Designing a minibinder against a Bifidobacterium nucleotidyltransferase

This site on a Bifidobacterium nucleotidyltransferase posed a mixed chemical problem. Acidic and basic side chains lay close to exposed aromatic and aliphatic ones, so a binder had to cover nonpolar surface while leaving nearby charges paired or solvated.

Target sequence: MKRDEDRTTRVEIPEDITPQQIADIARPIALRHHVNELYLFGSMARGEGRADSDIDFIYQFDDTANPMIDEWALRDDLTSTFGREIDLVKKRYITTELQDRLAEMQRVIFVNSITSKPMFRIV

Starting binder, a helical miniprotein of 76 residues: MSKMEKMKKKMKEQAKKLGLSIKRFEKALKRFEKEQERMAKKYPLLYGDPDAGLLILLDFFKDFVKAEEERKKKQQ

Modelled complex:
Amino acid sequence: MKRDEDRTTRVEIPEDITPQQIADIARPIALRHHVNELYLFGSMARGEGRADSDIDFIYQFDDTANPMIDEWALRDDLTSTFGREIDLVKKRYITTELQDRLAEMQRVIFVNSITSKPMFRIV
Amino acid sequence: MSKMEKMKKKMKEQAKKLGLSIKRFEKALKRFEKEQERMAKKYPLLYGDPDAGLLILLDFFKDFVKAEEERKKKQQ
Repeated sequence: MKRDEDRTTRVEIPEDITPQQIADIARPIALRHHVNELYLFGSMARGEGRADSDIDFIYQFDDTANPMIDEWALRDDLTSTFGREIDLVKKRYITTELQDRLAEMQRVIFVNSITSKPMFRIV
Repeated sequence: MSKMEKMKKKMKEQAKKLGLSIKRFEKALKRFEKEQERMAKKYPLLYGDPDAGLLILLDFFKDFVKAEEERKKKQQ
């Protein structure tokens, strides 16, 4: 009498979408939009995603990009491809120190919350 | 007026001085603000912080100016 629960759990769990599968799908999309660094982070990188989980990326454009156009096109293509909310964080927000001491402390806490856990390099 | 609203006003004035479309600027800004509100709910320590928010807003304006200048070059 638990067959449906078992099938539902297995359908929405990592076997359907692994970090490697996300990487293989996202890589050509990212390269098409002039991305030269892409990392998967968050629950999907840890294999803890649910069917409704966001997919979280850190990204950087190369110098040929039109960042205004390419960012929205990248987001749209990833969203339509994966059918999920896509969160994009620019790498410079991870690496750029802020002048205000309190804001910098908060930025470091945010960065540590991401970088202290597994990430998956795609590009 | 908040630091963010003062900066947006300065950006609009700068866009006018550069001869850029104010209509396209306001449209781009509205899309940007909607996304930033969404991200601030998930990552409040970065996207919800006023000083980081100013950095992110300046980054948006730099990108807008670059895109508009490239568009103008293609029209020549």

All structures and effects described here came from computation, and none was measured in an experiment. Each mutant was compared with the template, meaning the best design up to that point, beginning with the starting binder.

E35Y+L55F was predicted to diminish binding. In the binder's second helix, Glu35 had formed a salt bridge with target Arg75. Tyrosine gave that up and hydrogen-bonded to the backbone of target Leu88. In the fourth helix, Phe55 kept leucine's contact with target Leu98 and added Tyr93 and Thr96. The lost charge pair may have outweighed these gains.

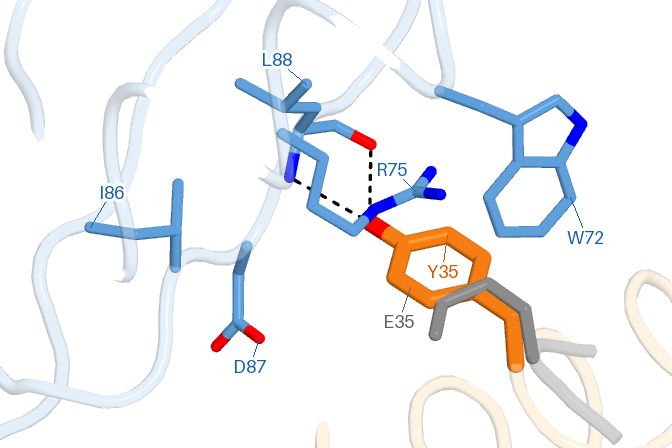
E35Y near target Trp72, Arg75 and Leu88, with the old side chain gray, the new one orange and target residues blue. Only one of the repeated predictions is pictured each time, with dashes for its possible hydrogen bonds; the text follows the consensus of the predictions, so the two can differ.

E35Y+Y43F also ranked lower. Tyr35 made the same trade. In the loop after the binder's second helix, Phe43 stayed against target Phe41 and Phe110 and reached Asp87 and Val89, but lacked the hydroxyl that had bonded to Asp56. Either polar loss could have mattered.

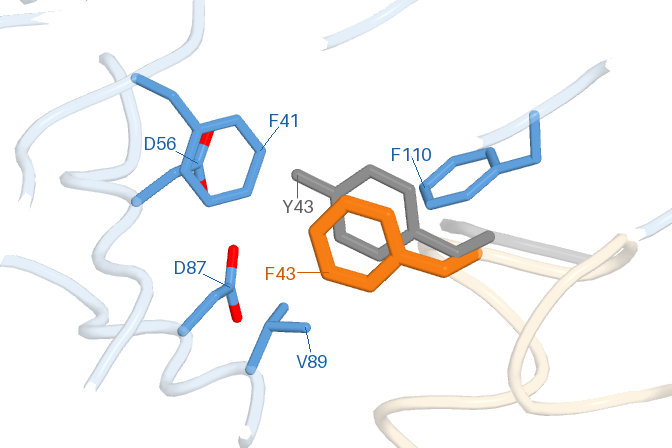
Y43F among target Phe41, Asp56, Asp87, Val89 and Phe110.

For L45H+D49I, the predicted effect was strongly negative. Leu45, in the binder's third helix, had rested against target Gln106 and Ile109, whereas histidine met Phe110 instead. In the following loop, Ile49 extended aspartate's contact with target Ala103 to Gln106 and Arg107. Placing a nonpolar group beside these polar residues may have been costly.

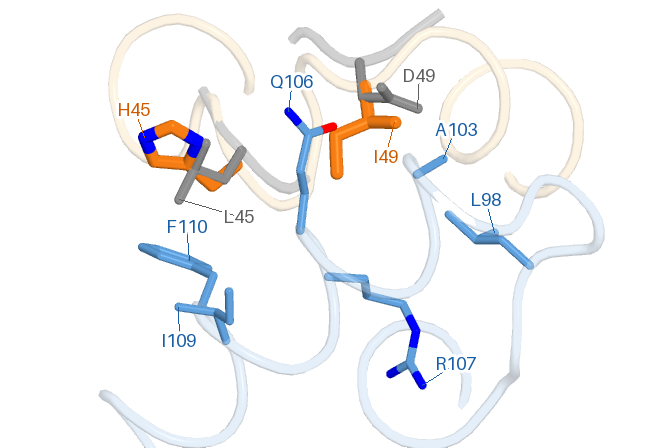
L45H+D49I with target Ala103, Gln106, Arg107, Ile109 and Phe110.

Y43W+L45E was predicted to boost binding greatly, and became the template. Trp43 lost tyrosine's hydrogen bond and its contact with target Phe110, but spread across Phe41, Asp56, Asp87, Val89 and Ile114. Glu45 left target Gln106 and Ile109 to touch Val111 and hydrogen-bond to Ser113. The broad indole plausibly covered the target's strands better, although the two changes could not be credited separately.

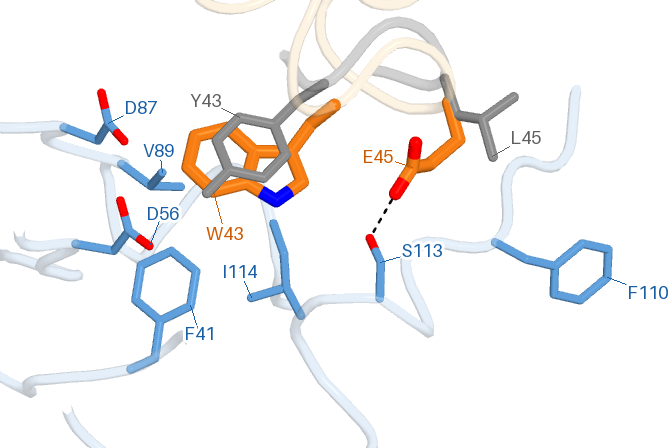
Y43W+L45E with target Phe41, Asp56, Asp87, Val89, Ser113 and Ile114.

Predicted binding was much weaker with I56K+E70R, both in the binder's fourth helix. Lys56 still touched target Tyr93, but put a charge where isoleucine had offered only hydrocarbon. Arg70 exchanged glutamate's hydrogen bond with target Asn66 for bonds to the target backbone at Asp63, Thr64 and Ala65. The binder shifted as a whole, and its Trp43 lost contact with target Ile114.

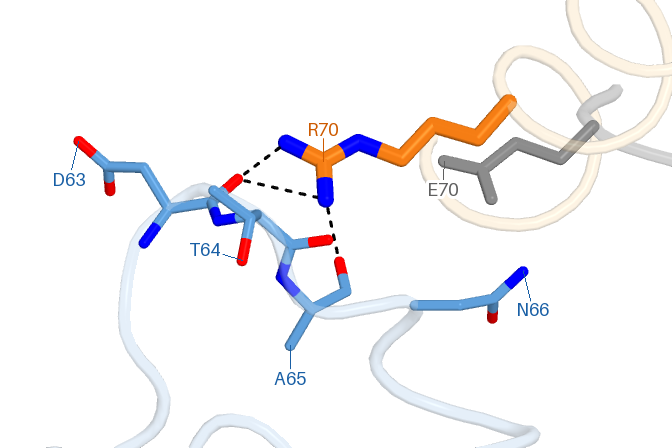
E70R beside target Asp63, Thr64, Ala65 and Asn66.

L55F+I56V ranked higher and was carried forward in the template. Binder Leu55 had by then lain against target Leu98, Arg101, Leu102 and Met105. Phenylalanine kept Leu98 and turned toward Arg92 and Tyr93, while the smaller Val56 preserved isoleucine's contact with Tyr93. Binder Trp43 and Glu45 also gained target Phe110. Since L55F had earlier appeared in a lower-ranked mutant, its value may have depended on the accompanying changes.

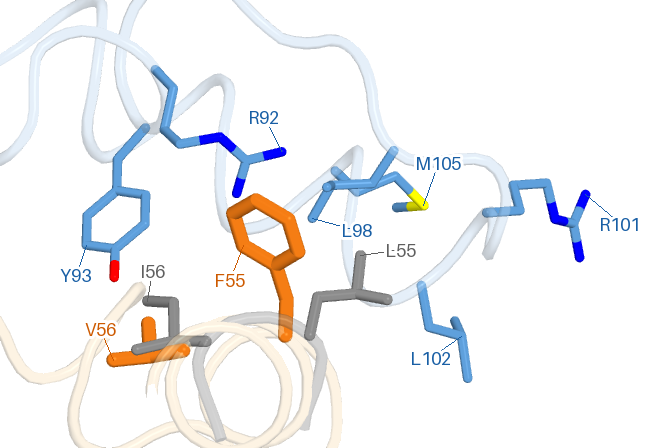
L55F+I56V with target Arg92, Tyr93, Leu98, Arg101, Leu102 and Met105.

D49E+V56A was predicted to destabilize the complex severely. The longer acid at binder position 49 moved from target Gln106 to Ala103. Ala56 still reached target Tyr93, but binder Leu46 no longer did. Thinner coverage of that ring was one possible cause.

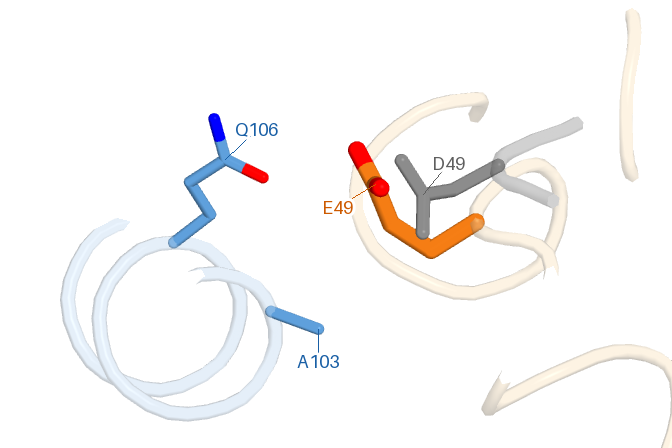
D49E near target Ala103 and Gln106.

E45L+L54G ranked far lower. The restored Leu45 touched target Ile109 but not Phe110, where glutamate had touched both. Binder position 54 had no lasting contact with the target before or after, but glycine tends to weaken helices and may have loosened the fourth one.

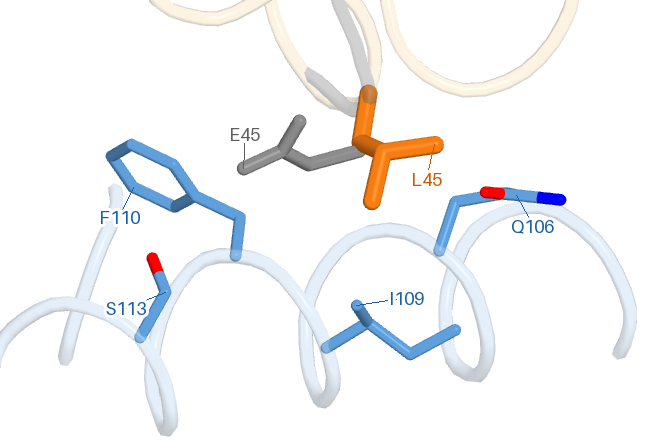
E45L with target Gln106, Ile109, Phe110 and Ser113.

The predicted effect of A52M+K66F, both in the binder's fourth helix, was negative. Ala52 had sat against target Ala103, and methionine reached toward Tyr93 and Leu98 instead. Phe66 lay against target Asn66 and Pro67 but could not replace lysine's hydrogen bond to the Ala65 backbone. Binder Leu46 again lost target Tyr93, suggesting that the added bulk disturbed nearby packing.

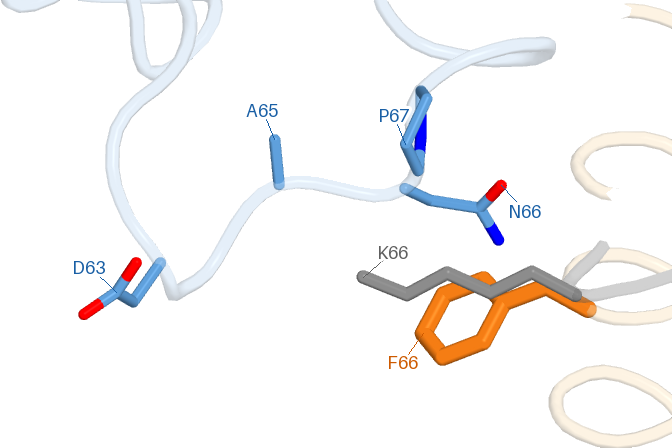
K66F beside target Asp63, Ala65, Asn66 and Pro67.

R38H+E45L was predicted to diminish binding sharply. From the binder's second helix, Arg38 had formed salt bridges with target Glu85 and Asp87 and a hydrogen bond to the Ile86 backbone. The shorter, mostly neutral histidine retained only hydrogen bonds to the acids, probably a poorer match for their charge. Leu45 kept target Phe110 but traded Ile109 for Gln106.

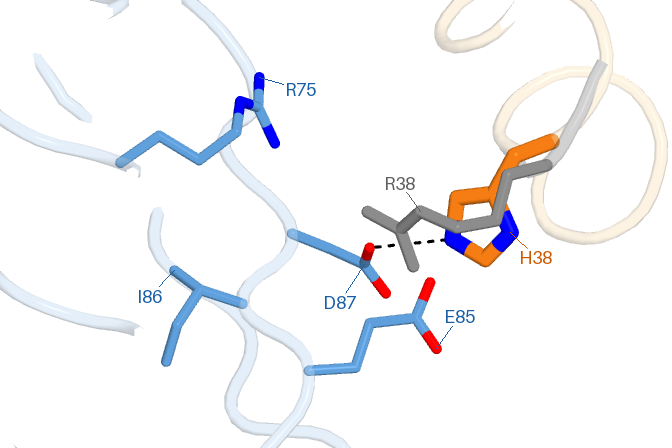
R38H with target Arg75, Glu85, Ile86 and Asp87.

With E35Y+R38H, predicted binding was weaker. His38 again offered hydrogen bonds in place of salt bridges, while Tyr35 lay against target Trp72 and Arg75 and bonded to the Leu88 backbone. Neither binder position now supplied a charge pair to this highly charged patch.

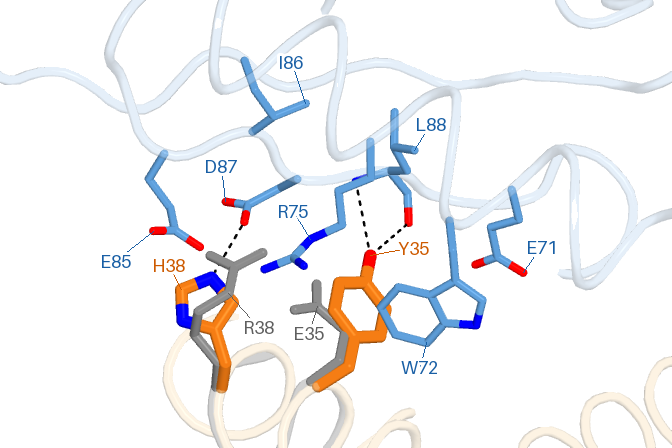
E35Y+R38H with target Trp72, Arg75, Glu85, Asp87 and Leu88.

E35Y+K66F left predicted binding essentially unchanged, and the template was kept. Tyr35 again swapped the salt bridge with target Arg75 for a bond to the Leu88 backbone, and Phe66 swapped its bond to target Ala65 for contact with Asn66. Both original interactions therefore seemed replaceable in this setting. The contacts did not explain why Tyr35 fared better in this pairing.

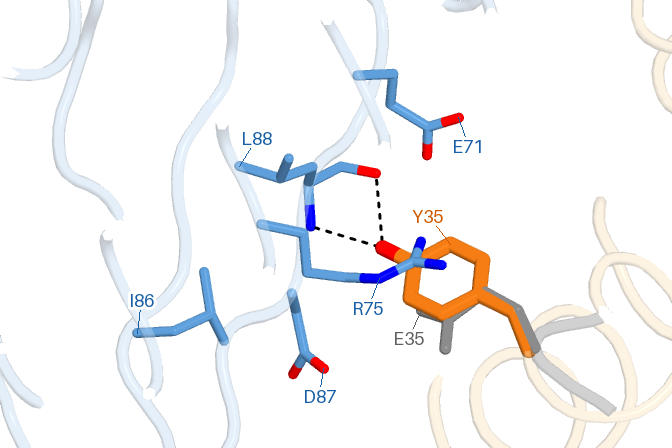
E35Y near target Glu71, Arg75 and Leu88.

W43F+D49T was predicted to destabilize the complex. Phe43 kept most of tryptophan's target neighbors but no longer reached Asp56. Thr49 only grazed target Ala103 and Gln106, where aspartate had rested against Gln106. This fitted a preference for the larger ring at position 43, though the threonine could have contributed.

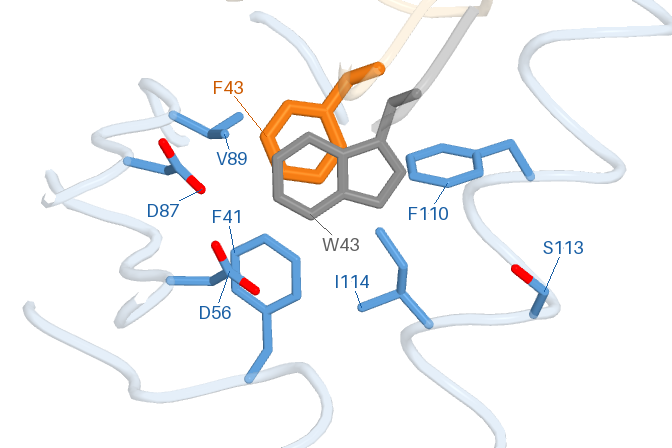
W43F among target Phe41, Asp56, Asp87, Val89 and Phe110.

E35A+F60L ranked far below the template. No reliable binding arrangement emerged, so new contacts could not be assigned. Alanine removed the charge that had paired with target Arg75, with no polar group in its place. Binder Phe60 had only brushed target Met68, so it may have mattered more to the binder's own fold.

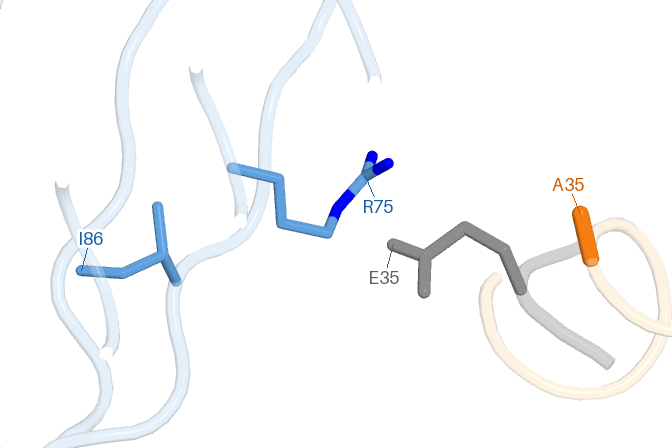
E35A with target Arg75 and Ile86.

For E35D+A67G, the predicted effect was neutral, and neither change was adopted. The shorter Asp35 preserved the salt bridge to target Arg75. Late in the binder's fourth helix, Ala67 had lightly touched target Asn66, Met68 and Ile69, and glycine made a backbone hydrogen bond to Asn66 instead. Both positions appeared to tolerate some shortening.

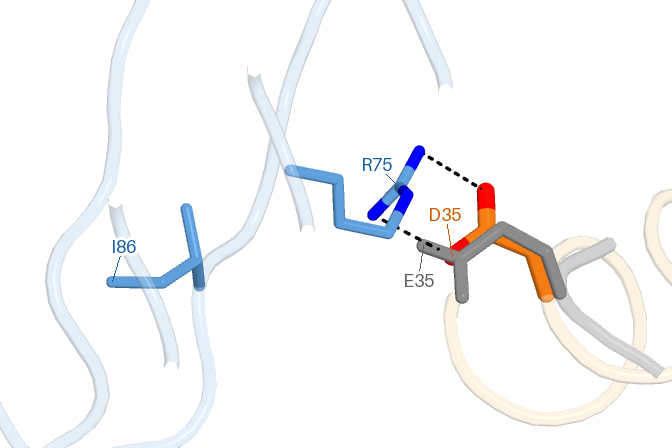
E35D with target Arg75 and Ile86.

M39N+A52L had a large negative predicted effect. The complex could not be modelled with confidence, leaving the cause uncertain. In the binder's second helix, Met39 had lain against target Asp87, and asparagine was shorter and more polar. Leucine added bulk where binder Ala52 had fitted against target Ala103.

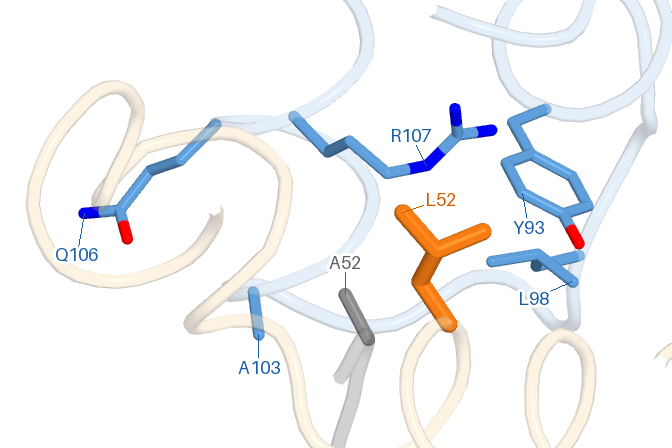
A52L with target Tyr93, Leu98, Ala103, Gln106 and Arg107.

Predicted binding was also much weaker for A52Y+E70L. Like methionine, Tyr52 left target Ala103 and met Leu98. Leu70 made firmer contact with target Asn66 than glutamate had. Meanwhile binder Trp43 lost target Asp56, and binder Glu45 lost target Ile109 and Phe110, suggesting that a large residue at 52 displaced the neighboring segment.

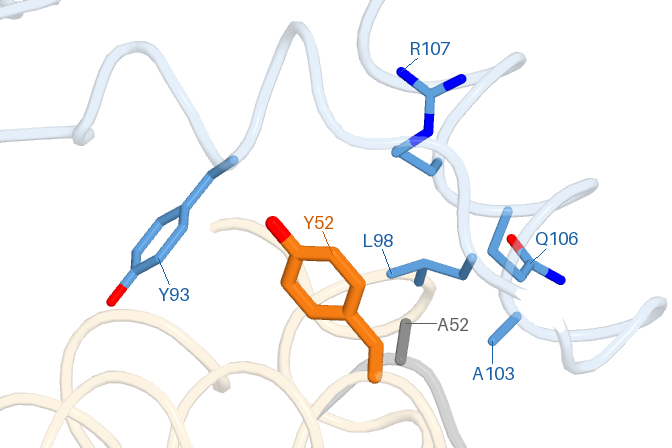
A52Y with target Tyr93, Leu98, Ala103, Gln106 and Arg107.

E35D+Y47W ranked lower. Asp35 again held the salt bridge with target Arg75. In the binder's third helix, Trp47 extended tyrosine's contact with target Tyr93 to Val89 and Phe110, but binder Trp43 lost target Asp56. As Asp35 had been tolerated earlier, crowding between the two indoles was the likelier explanation.

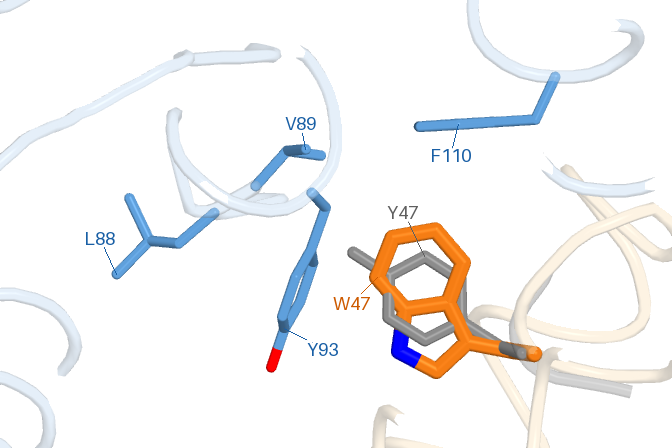
Y47W with target Leu88, Val89, Tyr93 and Phe110.

The best design overall was the template carrying Y43W+L45E+L55F+I56V. It ranked far above the starting binder, and its interface was predicted with confidence.

Final binder: MSKMEKMKKKMKEQAKKLGLSIKRFEKALKRFEKEQERMAKKWPELYGDPDAGLFVLLDFFKDFVKAEEERKKKQQ

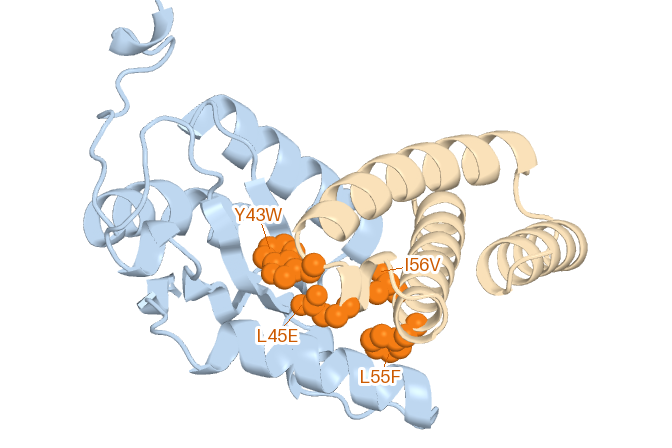
The final complex, with the target pale blue, the binder pale orange and side chains that differ from the start as orange spheres.

The predictions favored a well-fitted nonpolar center. They preferred a broad aromatic, tryptophan, at binder position 43, spanning target Phe41, Val89 and Phe110, together with glutamate at 45. Around target Tyr93, they favored binder Leu46, Tyr47 and Phe55, a medium-sized branched residue at 56, and a small one at 52 facing target Ala103. Because changes always came in pairs, these single-position preferences remained inferences.

Around that center, the favored design matched charges. Binder Arg38 and Lys42 served the target's acidic cluster of Asp54, Asp56, Glu85 and Asp87, while binder Asp59 paired with target Lys90 and Arg92, and binder Asp63 with Lys90. Lys42, Asp59 and Asp63 were never varied. An acid at binder position 35 suited target Arg75, although tyrosine was tolerated in one pairing.

The predictions argued against bulk at binder position 52, tryptophan at 47, histidine at 38, lysine or alanine at 56, and replacing Asp49 or returning to Leu45. They also counseled caution with Leu54 and Phe60, which touched the target little or not at all but may have supported the binder's shape.